The target is a DNA-binding helix-turn-helix protein from the Terrabacteria group.

Target sequence: MSLSIQERLKDLRVERGLTLGQLAEQTGLSKSALGSYETEDFKDISHYALIRLAKFYGVTADYLLGLSEMKNHPNADLADLRLSDEMIDLLKSGRIDNTLLCELAAHPDFPRLMADLEIYVNGTALKQAQGANAIVDTMSATVIKKHNPGMSDTQLRQLITAHIDEDEFCRYVIQRDINGIALALRETHKDDFFSVPEDNPLKER

Starting minibinder: SELLRSVFDSYEEILRGNGSVEAFKAFLRSLFRFFKVFFGMEDDEIVRNLLRGVRTLEGKGFSEEFIRELEEYVRTLPELN

The two are predicted to dock like this:
């Protein structure tokens, strides 16, 4: 059963332990107007009052108007993130730098890193790798027979293909992805490398 | 070298390519150029061996249509390069 606008406004105020007078004081809206918003059918709420109340309560205007059942921004419900309890505990622990984690995840190449990791972890490229390697093997065998009869198949294969091993190549690609991101993040922090705390008595002579 | 780097770049795209025939075409072209320039192989010899290599994909989970499209592409490589 959906709550009315009046019910939603009253519930939000009561949840925070506020009287109408306290709400008026903290929002700058008149006490009589706030009271009518919570009780009167067909009461017009100005766009100014609606915005002010939405900001004060930390909810969307859509929720106050009854257009959505979601009180907060779509990203506010932690359950929708589908993070494990262990991950949430780690993020709360202070054992990692959440700001740096956010910078890493926000980097434009982060989705590429995750996609390349997924390919490796799931082995989804094995068929394609086997096909490509078979073609290279066919070409290498021909060259060994005609151009370098004294060179072993192994030596020539190593020369031509340079370790086309699916496992090793995927791991190289992942390493290259993360190294590129790390270099980019370091560049954005470069201006702060030699900063000195403001209360350091040896600061610059 | 540039030719060998091109082969590895196209191999990487095969791994990401989600079964794309276009990634395999780029790989075949890179191999053609590499063997022509680095080993001095004649065009018809390269084409014959690439066709033989493409035929080994049969039975490895590649469709006949995919294989035929690659074969048709390999036959055009001398004129494209």
């Amino acid at each position: 059963m959906s709550l009315s606008i009046q019910e939603r406004l009253k519930d939000l105020r009561v949840e925070r332990g506020l009287t109408l007078g306290q709400l008026a004081e903290q929002t700058g809206l008149s006490k009589s107007a706030l009271g009518s918003y919570e009780t009167e059918d067909f009461k017009d709420i100005s766009h100014y009052a609606l915005i002010r109340l939405a900001k004060f309560y930390g909810v969307t205007a859509d929720y106050l108007l009854g257009l959505s059942e979601m009180k907060n921004h779509p990203n506010a419900d932690l359950a929708d993130l589908r993070l494990s309890d262990e991950m949430i505990d780690l993020l709360k622990s202070g054992r990692i730098d959440n700001t740096l984690l956010c910078e890493l995840a926000a980097h434009p190449d982060f989705p590429r890193l995750m996609a390349d990791l997924e390919i490796y972890v799931n082995g989804t490229a094995l068929k394609q790798a086997q096909g490509a390697n078979a073609i290279v093997d066919t070409m290498s065998a021909t060259v060994i027979k005609k151009h370098n009869p004294g060179m072993s198949d192994t030596q020539l294969r190593q020369l031509i293909t340079a370790h086309i091993d699916e496992d090793e190549f995927c791991r190289y690609v992942i390493q290259r992805d993360i190294n590129g991101i790390a270099l980019a993040l370091r560049e954005t922090h470069k201006d702060d490398f030699f900063s000195v705390p403001e209360d350091n008595p040896l600061k610059e002579r | 070298s540039e030719l060998l780097r091109s082969v590895f770049d196209s191999y990487e795209e095969i791994l990401r390519g989600n079964g794309s025939v276009e990634a395999f075409k780029a790989f075949l072209r890179s191999l053609f150029r590499f063997f022509k320039v680095f080993f001095g192989m004649e065009d018809d010899e390269i084409v014959r061996n690439l066709l033989r290599g493409v035929r080994t994909l049969e039975g490895k989970g590649f469709s006949e249509e995919f294989i035929r499209e690659l074969e048709e592409y390999v036959r055009t490589l001398p004129e494209l390069n």

All structures here, and all judgments of whether a swap strengthens, weakens or preserves binding, are computed rather than measured.

## Trial 1: L3E, N49S, K60Y

The binder's Leu3 has no steady contact, Asn49 packs against the target's Met139 and hydrogen-bonds to Thr142, and Lys60 grazes Lys127 and Ala134. (Throughout, residues numbered above 100 are the target's, and the rest are the binder's.)

Taken together, the swaps are predicted to favor binding, and this design becomes the reference, the running best on which new trials are built. Ser49 keeps the asparagine's contacts, while Tyr60 settles against Gln130 and Ala134. The ring's added packing may explain the gain, though no swap is tested alone.

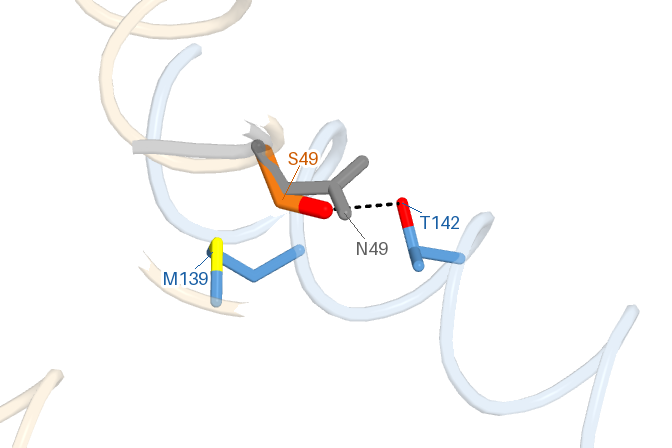
N49S beside Met139 and Thr142, with the old side chain gray, the new one orange and target residues blue. These views use one predicted model apiece and draw its polar contacts as dashes; the text counts only contacts that most of the models share.

## Trial 2: E45D, G61E, F62Y

Glu45 forms a salt bridge with Lys146. In a binder loop, Gly61's backbone hydrogen-bonds to Lys127, and Phe62 rests on Lys127 and Gly131.

The swaps have essentially no effect on predicted binding, so the reference stays. Asp45 and Glu61 only brush their lysines, and Tyr62 keeps just Lys127. The lost polar contacts probably contribute little, as is common where water competes for them.

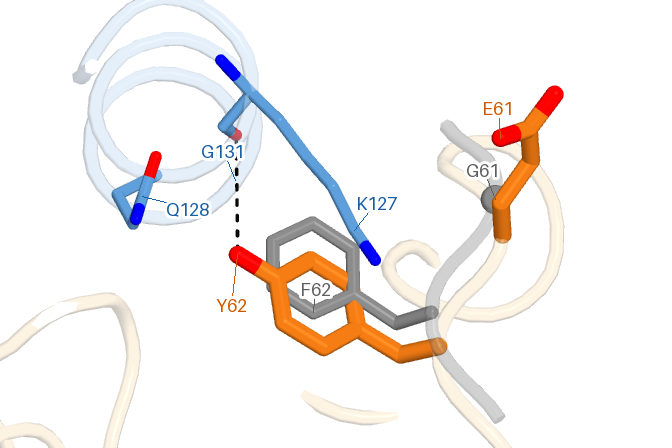
F62Y and G61E near Lys127, Gln128 and Gly131.

## Trial 3: M41L, R48E, F62Y

Met41, in a loop, skims Thr142 and Val143, Arg48 has no steady partner, and Phe62 touches Lys127 and Gly131.

What follows for modelled binding is no net effect, and the reference holds. Leu41 meets Lys146, Glu48 stays free, and Tyr62 again loses Gly131. Small gains and losses may cancel.

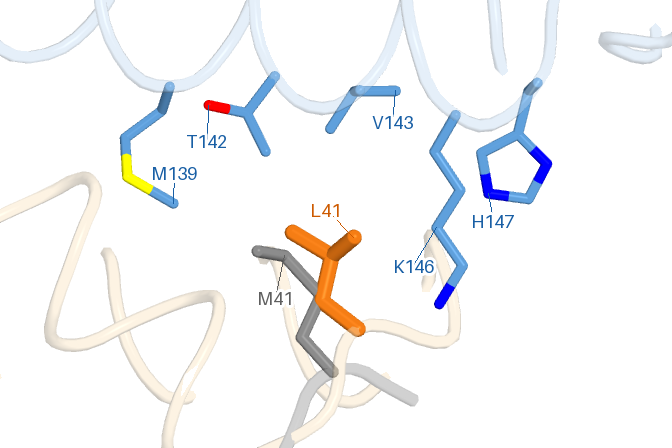
M41L near Thr142, Val143, Lys146 and His147.

## Trial 4: Y11F, R16H, N18P

In helix 1, Tyr11 sits among Ala129, Ala132, Ile164 and Phe169, hydrogen-bonding to Ile164's backbone. Arg16 touches Arg112 and Ile119 and forms a salt bridge with Asp116. Asn18 has no lasting contact.

As a set, the swaps are predicted to disfavor binding and are dropped. Phe11 keeps the packing without the hydrogen bond, His16 hydrogen-bonds to Asp116, and Pro18 grazes Gln128. Losing the salt bridge is one plausible cost, since histidine is mostly uncharged.

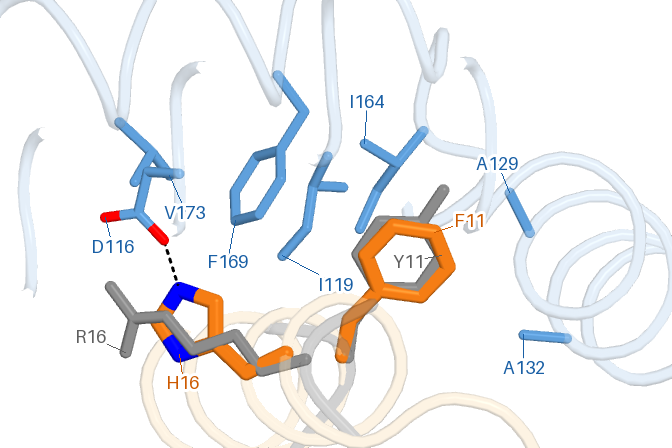
Y11F and R16H with Asp116, Ala129, Ala132, Ile164 and Phe169.

## Trial 5: I14Q, G61E

Ile14 leans on Gln128, and Gly61 makes its backbone hydrogen bond to Lys127.

The pair weakens predicted binding and is discarded. Gln14 still reaches Gln128, but Glu61 loses the bond, and Phe24 and Phe27 lose some packing. Because G61E was tolerated in trial 2, suspicion falls on making position 14 polar.

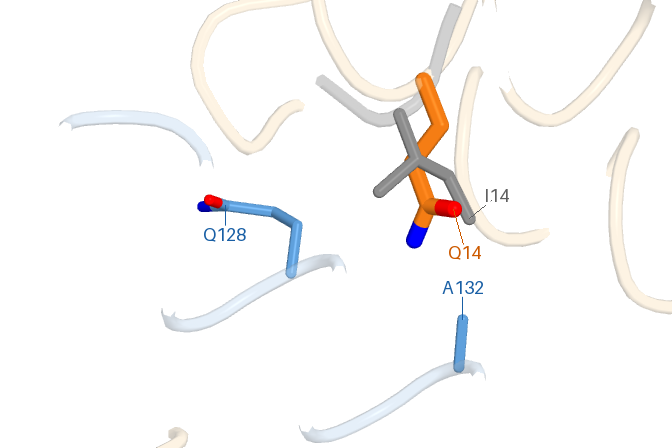
I14Q beside Gln128 and Ala132.

## Trial 6: L57F, F62A

Leu57, in helix 3, covers Gly131 and Ile135, while Phe62 covers Lys127 and Gly131.

The computed result is impaired binding, so the reference stands. Phe57 keeps the leucine's partners, but Ala62 touches nothing steadily and Gly61's hydrogen bond disappears. Alanine is probably too small to replace the ring.

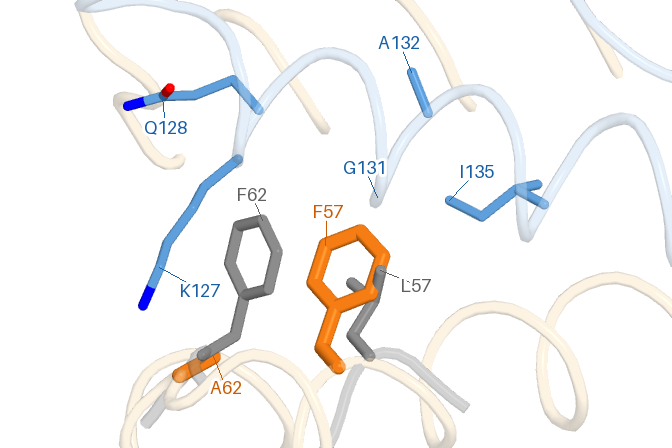
L57F and F62A near Lys127, Gly131 and Ile135.

## Trial 7: F8Y, E12S, L31V

Phe8 touches Ile164, and Leu31 touches Val136. Glu12 lies against Phe169 and Val173 and forms a salt bridge with Arg176.

Together, the swaps are expected to disfavor binding and are not kept. Tyr8 adds a hydrogen bond to Thr161's backbone, but Ser12 retains only Phe169, and Val31 scarcely reaches the target. The shortened side chains likely give up more than the new bond supplies.

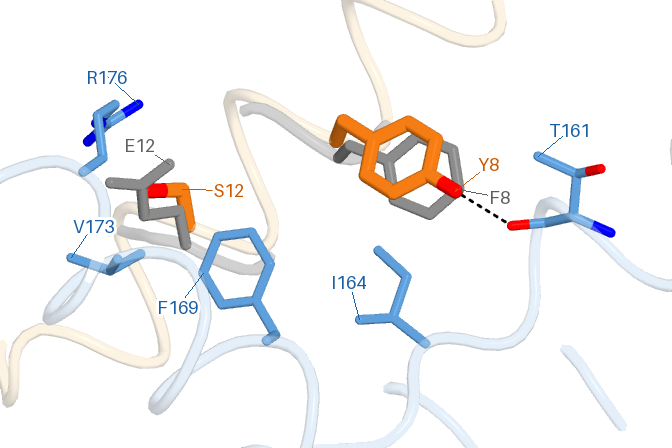
F8Y and E12S with Thr161, Ile164, Phe169, Val173 and Arg176.

## Trial 8: F8N, L15E, F62Y

Phe8 rests on Ile164, Leu15 on Ala125, Ala129 and Phe169, and Phe62 on Lys127 and Gly131.

The swaps greatly weaken predicted binding and are dropped. No reliable bound arrangement emerges, so the new contacts are unknown. F62Y was tolerated earlier, which points toward Asn8, Glu15 or both: polar groups pay to shed water, and a hydrophobic surface offers little in return.

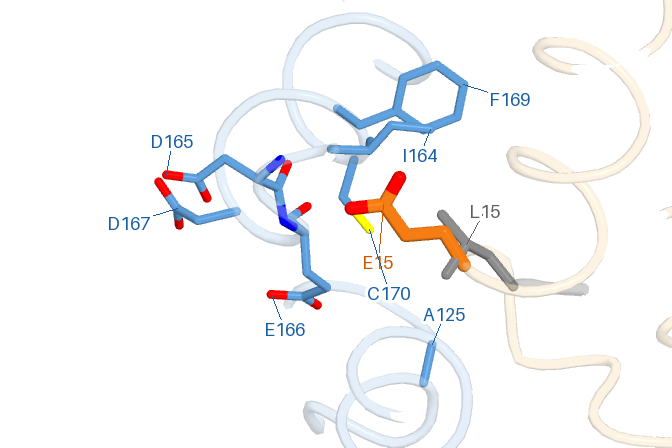
L15E, with the variant laid onto the reference's pose, near Ala125, Glu166, Phe169 and Cys170.

## Trial 9: E13Q, L50A, F62Y

Glu13 has no steady partner, Leu50 touches Met139, and Phe62 lies over Lys127 and Gly131.

The predicted consequence for binding is no net change, and the reference remains. Gln13 stays free, Ala50 still meets Met139, and Tyr62 keeps Lys127. Leu31 now also reaches Met139, perhaps compensating for the smaller alanine.

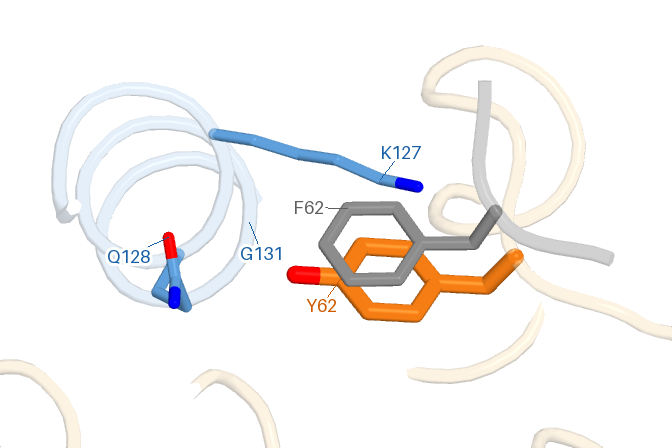
F62Y beside Lys127, Gln128 and Gly131.

## Trial 10: Y11F, F38T, L50A

Tyr11 occupies its hydrophobic patch, bonded to Ile164's backbone. Phe38, in helix 2, has no steady contact, and Leu50 touches Met139.

In combination, the swaps are predicted to favor binding, and all enter the reference. Phe11 and Ala50 preserve their packing, Thr38 makes a backbone hydrogen bond to Gln155, and Leu4, Leu31 and Phe35 gain contacts. Helix 2 may seat better, although no single swap can be credited. Tyr11's hydroxyl seems dispensable.

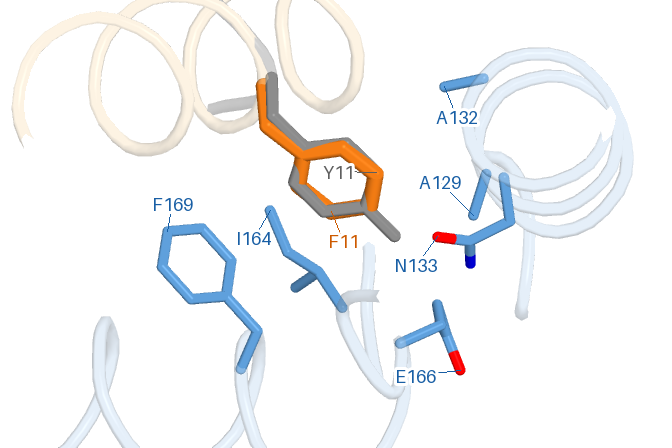
Y11F among Ala129, Ala132, Ile164 and Phe169.

## Trial 11: E2R, F8R, F24M

Glu2 has no regular partner, Phe8 touches Thr161 and Ile164, and Phe24 spans Gln128, Ala132 and Ile135.

The swaps leave modelled binding about the same and are not adopted. Arg2 stays free, Arg8 lies against Ile164 and Phe169, and Met24 keeps only Ala132. Arginine's long carbon stem may partly substitute for a ring, which the short asparagine of trial 8 could hardly do.

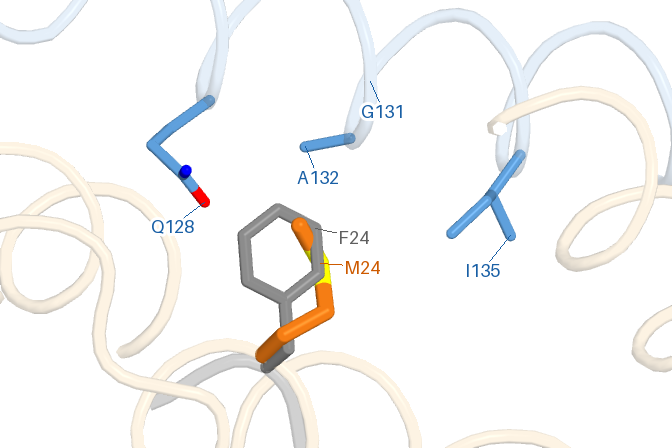
F24M near Gln128, Ala132 and Ile135.

## Trial 12: F27Y, M41L

Phe27, in helix 2, contacts Ala132 and Val136, while Met41 now rests on Val143.

What follows is a predicted enhancement of binding, and both swaps join the reference. Tyr27 gives up Val136 but hydrogen-bonds to Ala132's backbone, and Leu41 moves onto His147. M41L was part of a neutral set in trial 3, so the new hydrogen bond is the likelier, though unproven, cause.

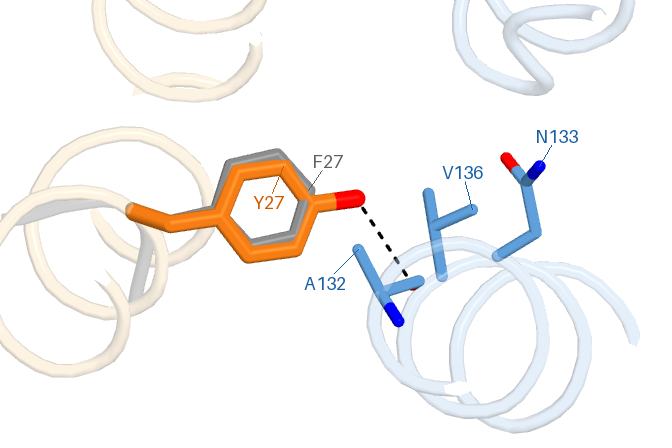
F27Y beside Ala132, Asn133 and Val136.

## Trial 13: T38I, F39G, S49F

Thr38 contacts Gln155 and Gln158. Phe39 reaches Val143, Met151, Gln155 and Leu159, and Ser49 touches Met139 and Thr142.

Taken together, the swaps are computed to be binding-neutral, leaving the reference in place. Ile38 keeps the backbone bond, which needs no threonine hydroxyl. Gly39 loses the ring's packing, while Phe49 picks up Val143, possibly offsetting that loss.

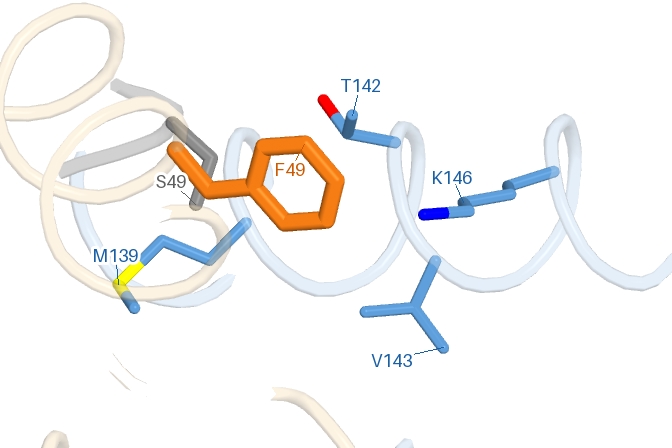
S49F with Met139, Thr142, Val143 and Lys146.

## Trial 14: F11Y, I14M, F39M

Phe11 sits among Ala129, Ala132, Ile164 and Phe169, Ile14 touches Gln128, and Phe39 covers the patch around Val143 and Leu159.

The swaps have little effect on predicted binding and are not kept. Tyr11 and Met14 retain the same partners, and Met39 loses only Met151. Tyr27's hydrogen bond goes, while Gly40 gains one to Lys146. These positions seem to accept similarly bulky, largely nonpolar replacements.

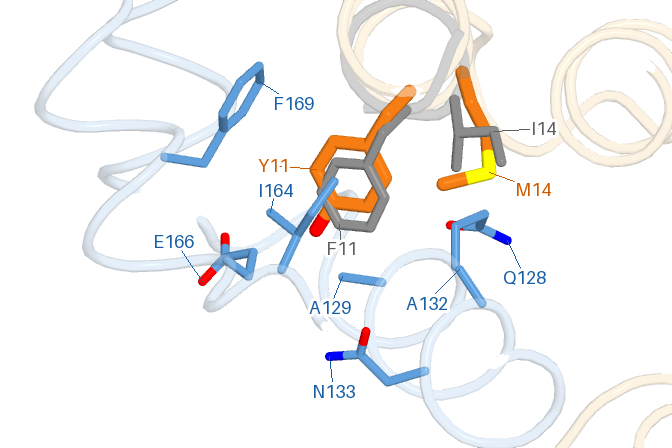
F11Y and I14M near Gln128, Ala129, Ala132, Ile164 and Phe169.

## Trial 15: E12F, L31F

Glu12 pairs with Arg176 while lying along Phe169 and Val173. Leu31 fits against Val136 and Met139.

The modelled result is severely impaired binding, and the reference stays. Phe12 keeps the packing but cannot form the salt bridge, and Phe31 trades Met139 for Ala162. As in trial 7, the lost charge pair or a poorer fit at position 31 could be responsible, since both trials change both positions.

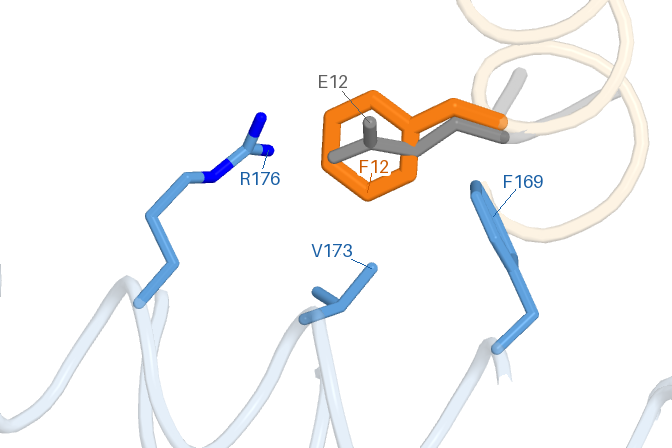
E12F beside Phe169, Val173 and Arg176.

## Trial 16: Y27R, L28Y, F35L

Along helix 2, Tyr27 bonds to Ala132, Leu28 touches Ile135, and Phe35 nestles among Val136, Met139, Ser140, Val143 and Leu159.

Jointly, the swaps are predicted to disfavor binding strongly and are discarded. Arg27 hydrogen-bonds to the backbones of Ala132 and Ala162, and Tyr28 keeps Ile135, but Leu35 holds only Met139. Underfilling that hollow is a likely cause, and burying a charge at position 27 may add to it.

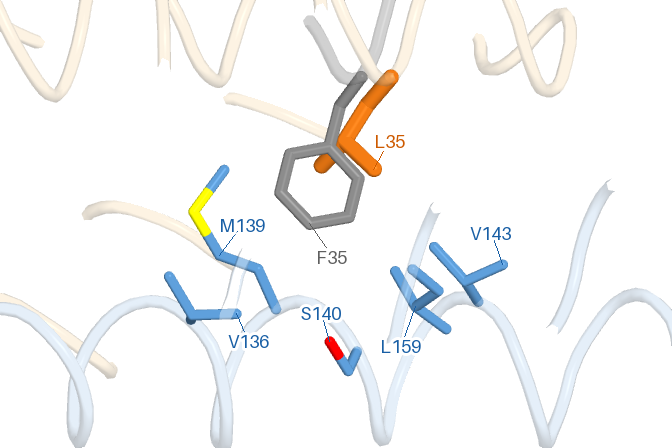
F35L among Val136, Met139, Ser140, Val143 and Leu159.

## Trial 17: R16E, F24E, R52T

Arg16 pairs with Asp116, despite lying near the like-charged Arg112 and Arg176. Phe24 covers Gln128, Ala132 and Ile135, and Arg52 hydrogen-bonds to Thr142.

The swaps weaken predicted binding and are dropped. Glu16 faces Asp116 with the same charge, Glu24 loses steady contact, and Thr52 touches Thr138 instead. Repulsion and lost hydrophobic cover probably both contribute.

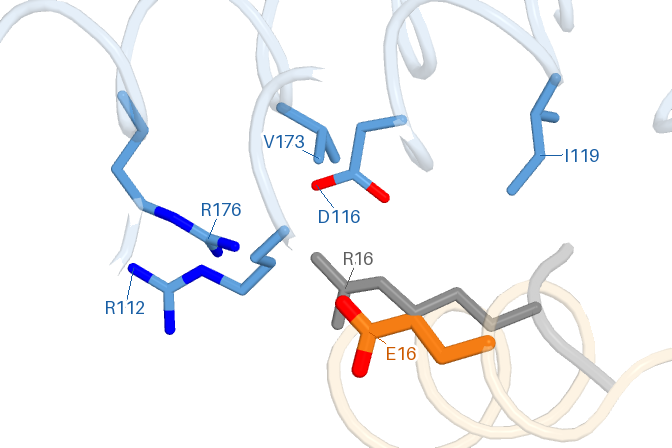
R16E near Arg112, Asp116 and Arg176.

## What this target wants

The best design comes from trial 12. It carries L3E, Y11F, F27Y, F38T, M41L, N49S, L50A and K60Y, and is predicted to bind far better than the start.

Final sequence: SEELRSVFDSFEEILRGNGSVEAFKAYLRSLFRFFKVTFGLEDDEIVRSALRGVRTLEGYGFSEEFIRELEEYVRTLPELN

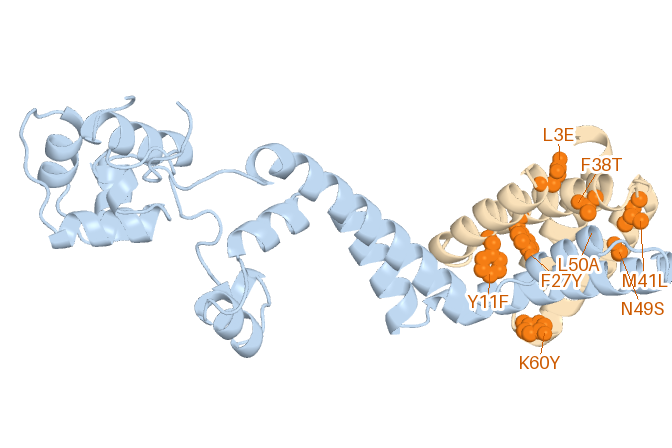
The final complex, with the target pale blue, the binder pale orange and side chains that differ from the start as orange spheres.

The predictions favor a broad hydrophobic face, though each position's preference is inferred from grouped swaps. On helix 1, that means an aromatic ring at 11 and leucine at 15 against the target's Phe169, with a nonpolar residue at 14. On helix 2, it means nonpolar bulk at 24, leucine at 31 and phenylalanine at 35, following the target helix from Ala132 to Val143. Rings at 60 and 62 extend the cover.

The favored polar groups have specific partners: Glu12 with Arg176, Arg16 with Asp116, and Tyr27 with Ala132's backbone. Binder positions 39, 45, 49 and 50 look more forgiving.

The predictions argue against removing those salt bridges, shrinking residue 35 or 62, and placing short polar or acidic side chains at 8, 15 or 24.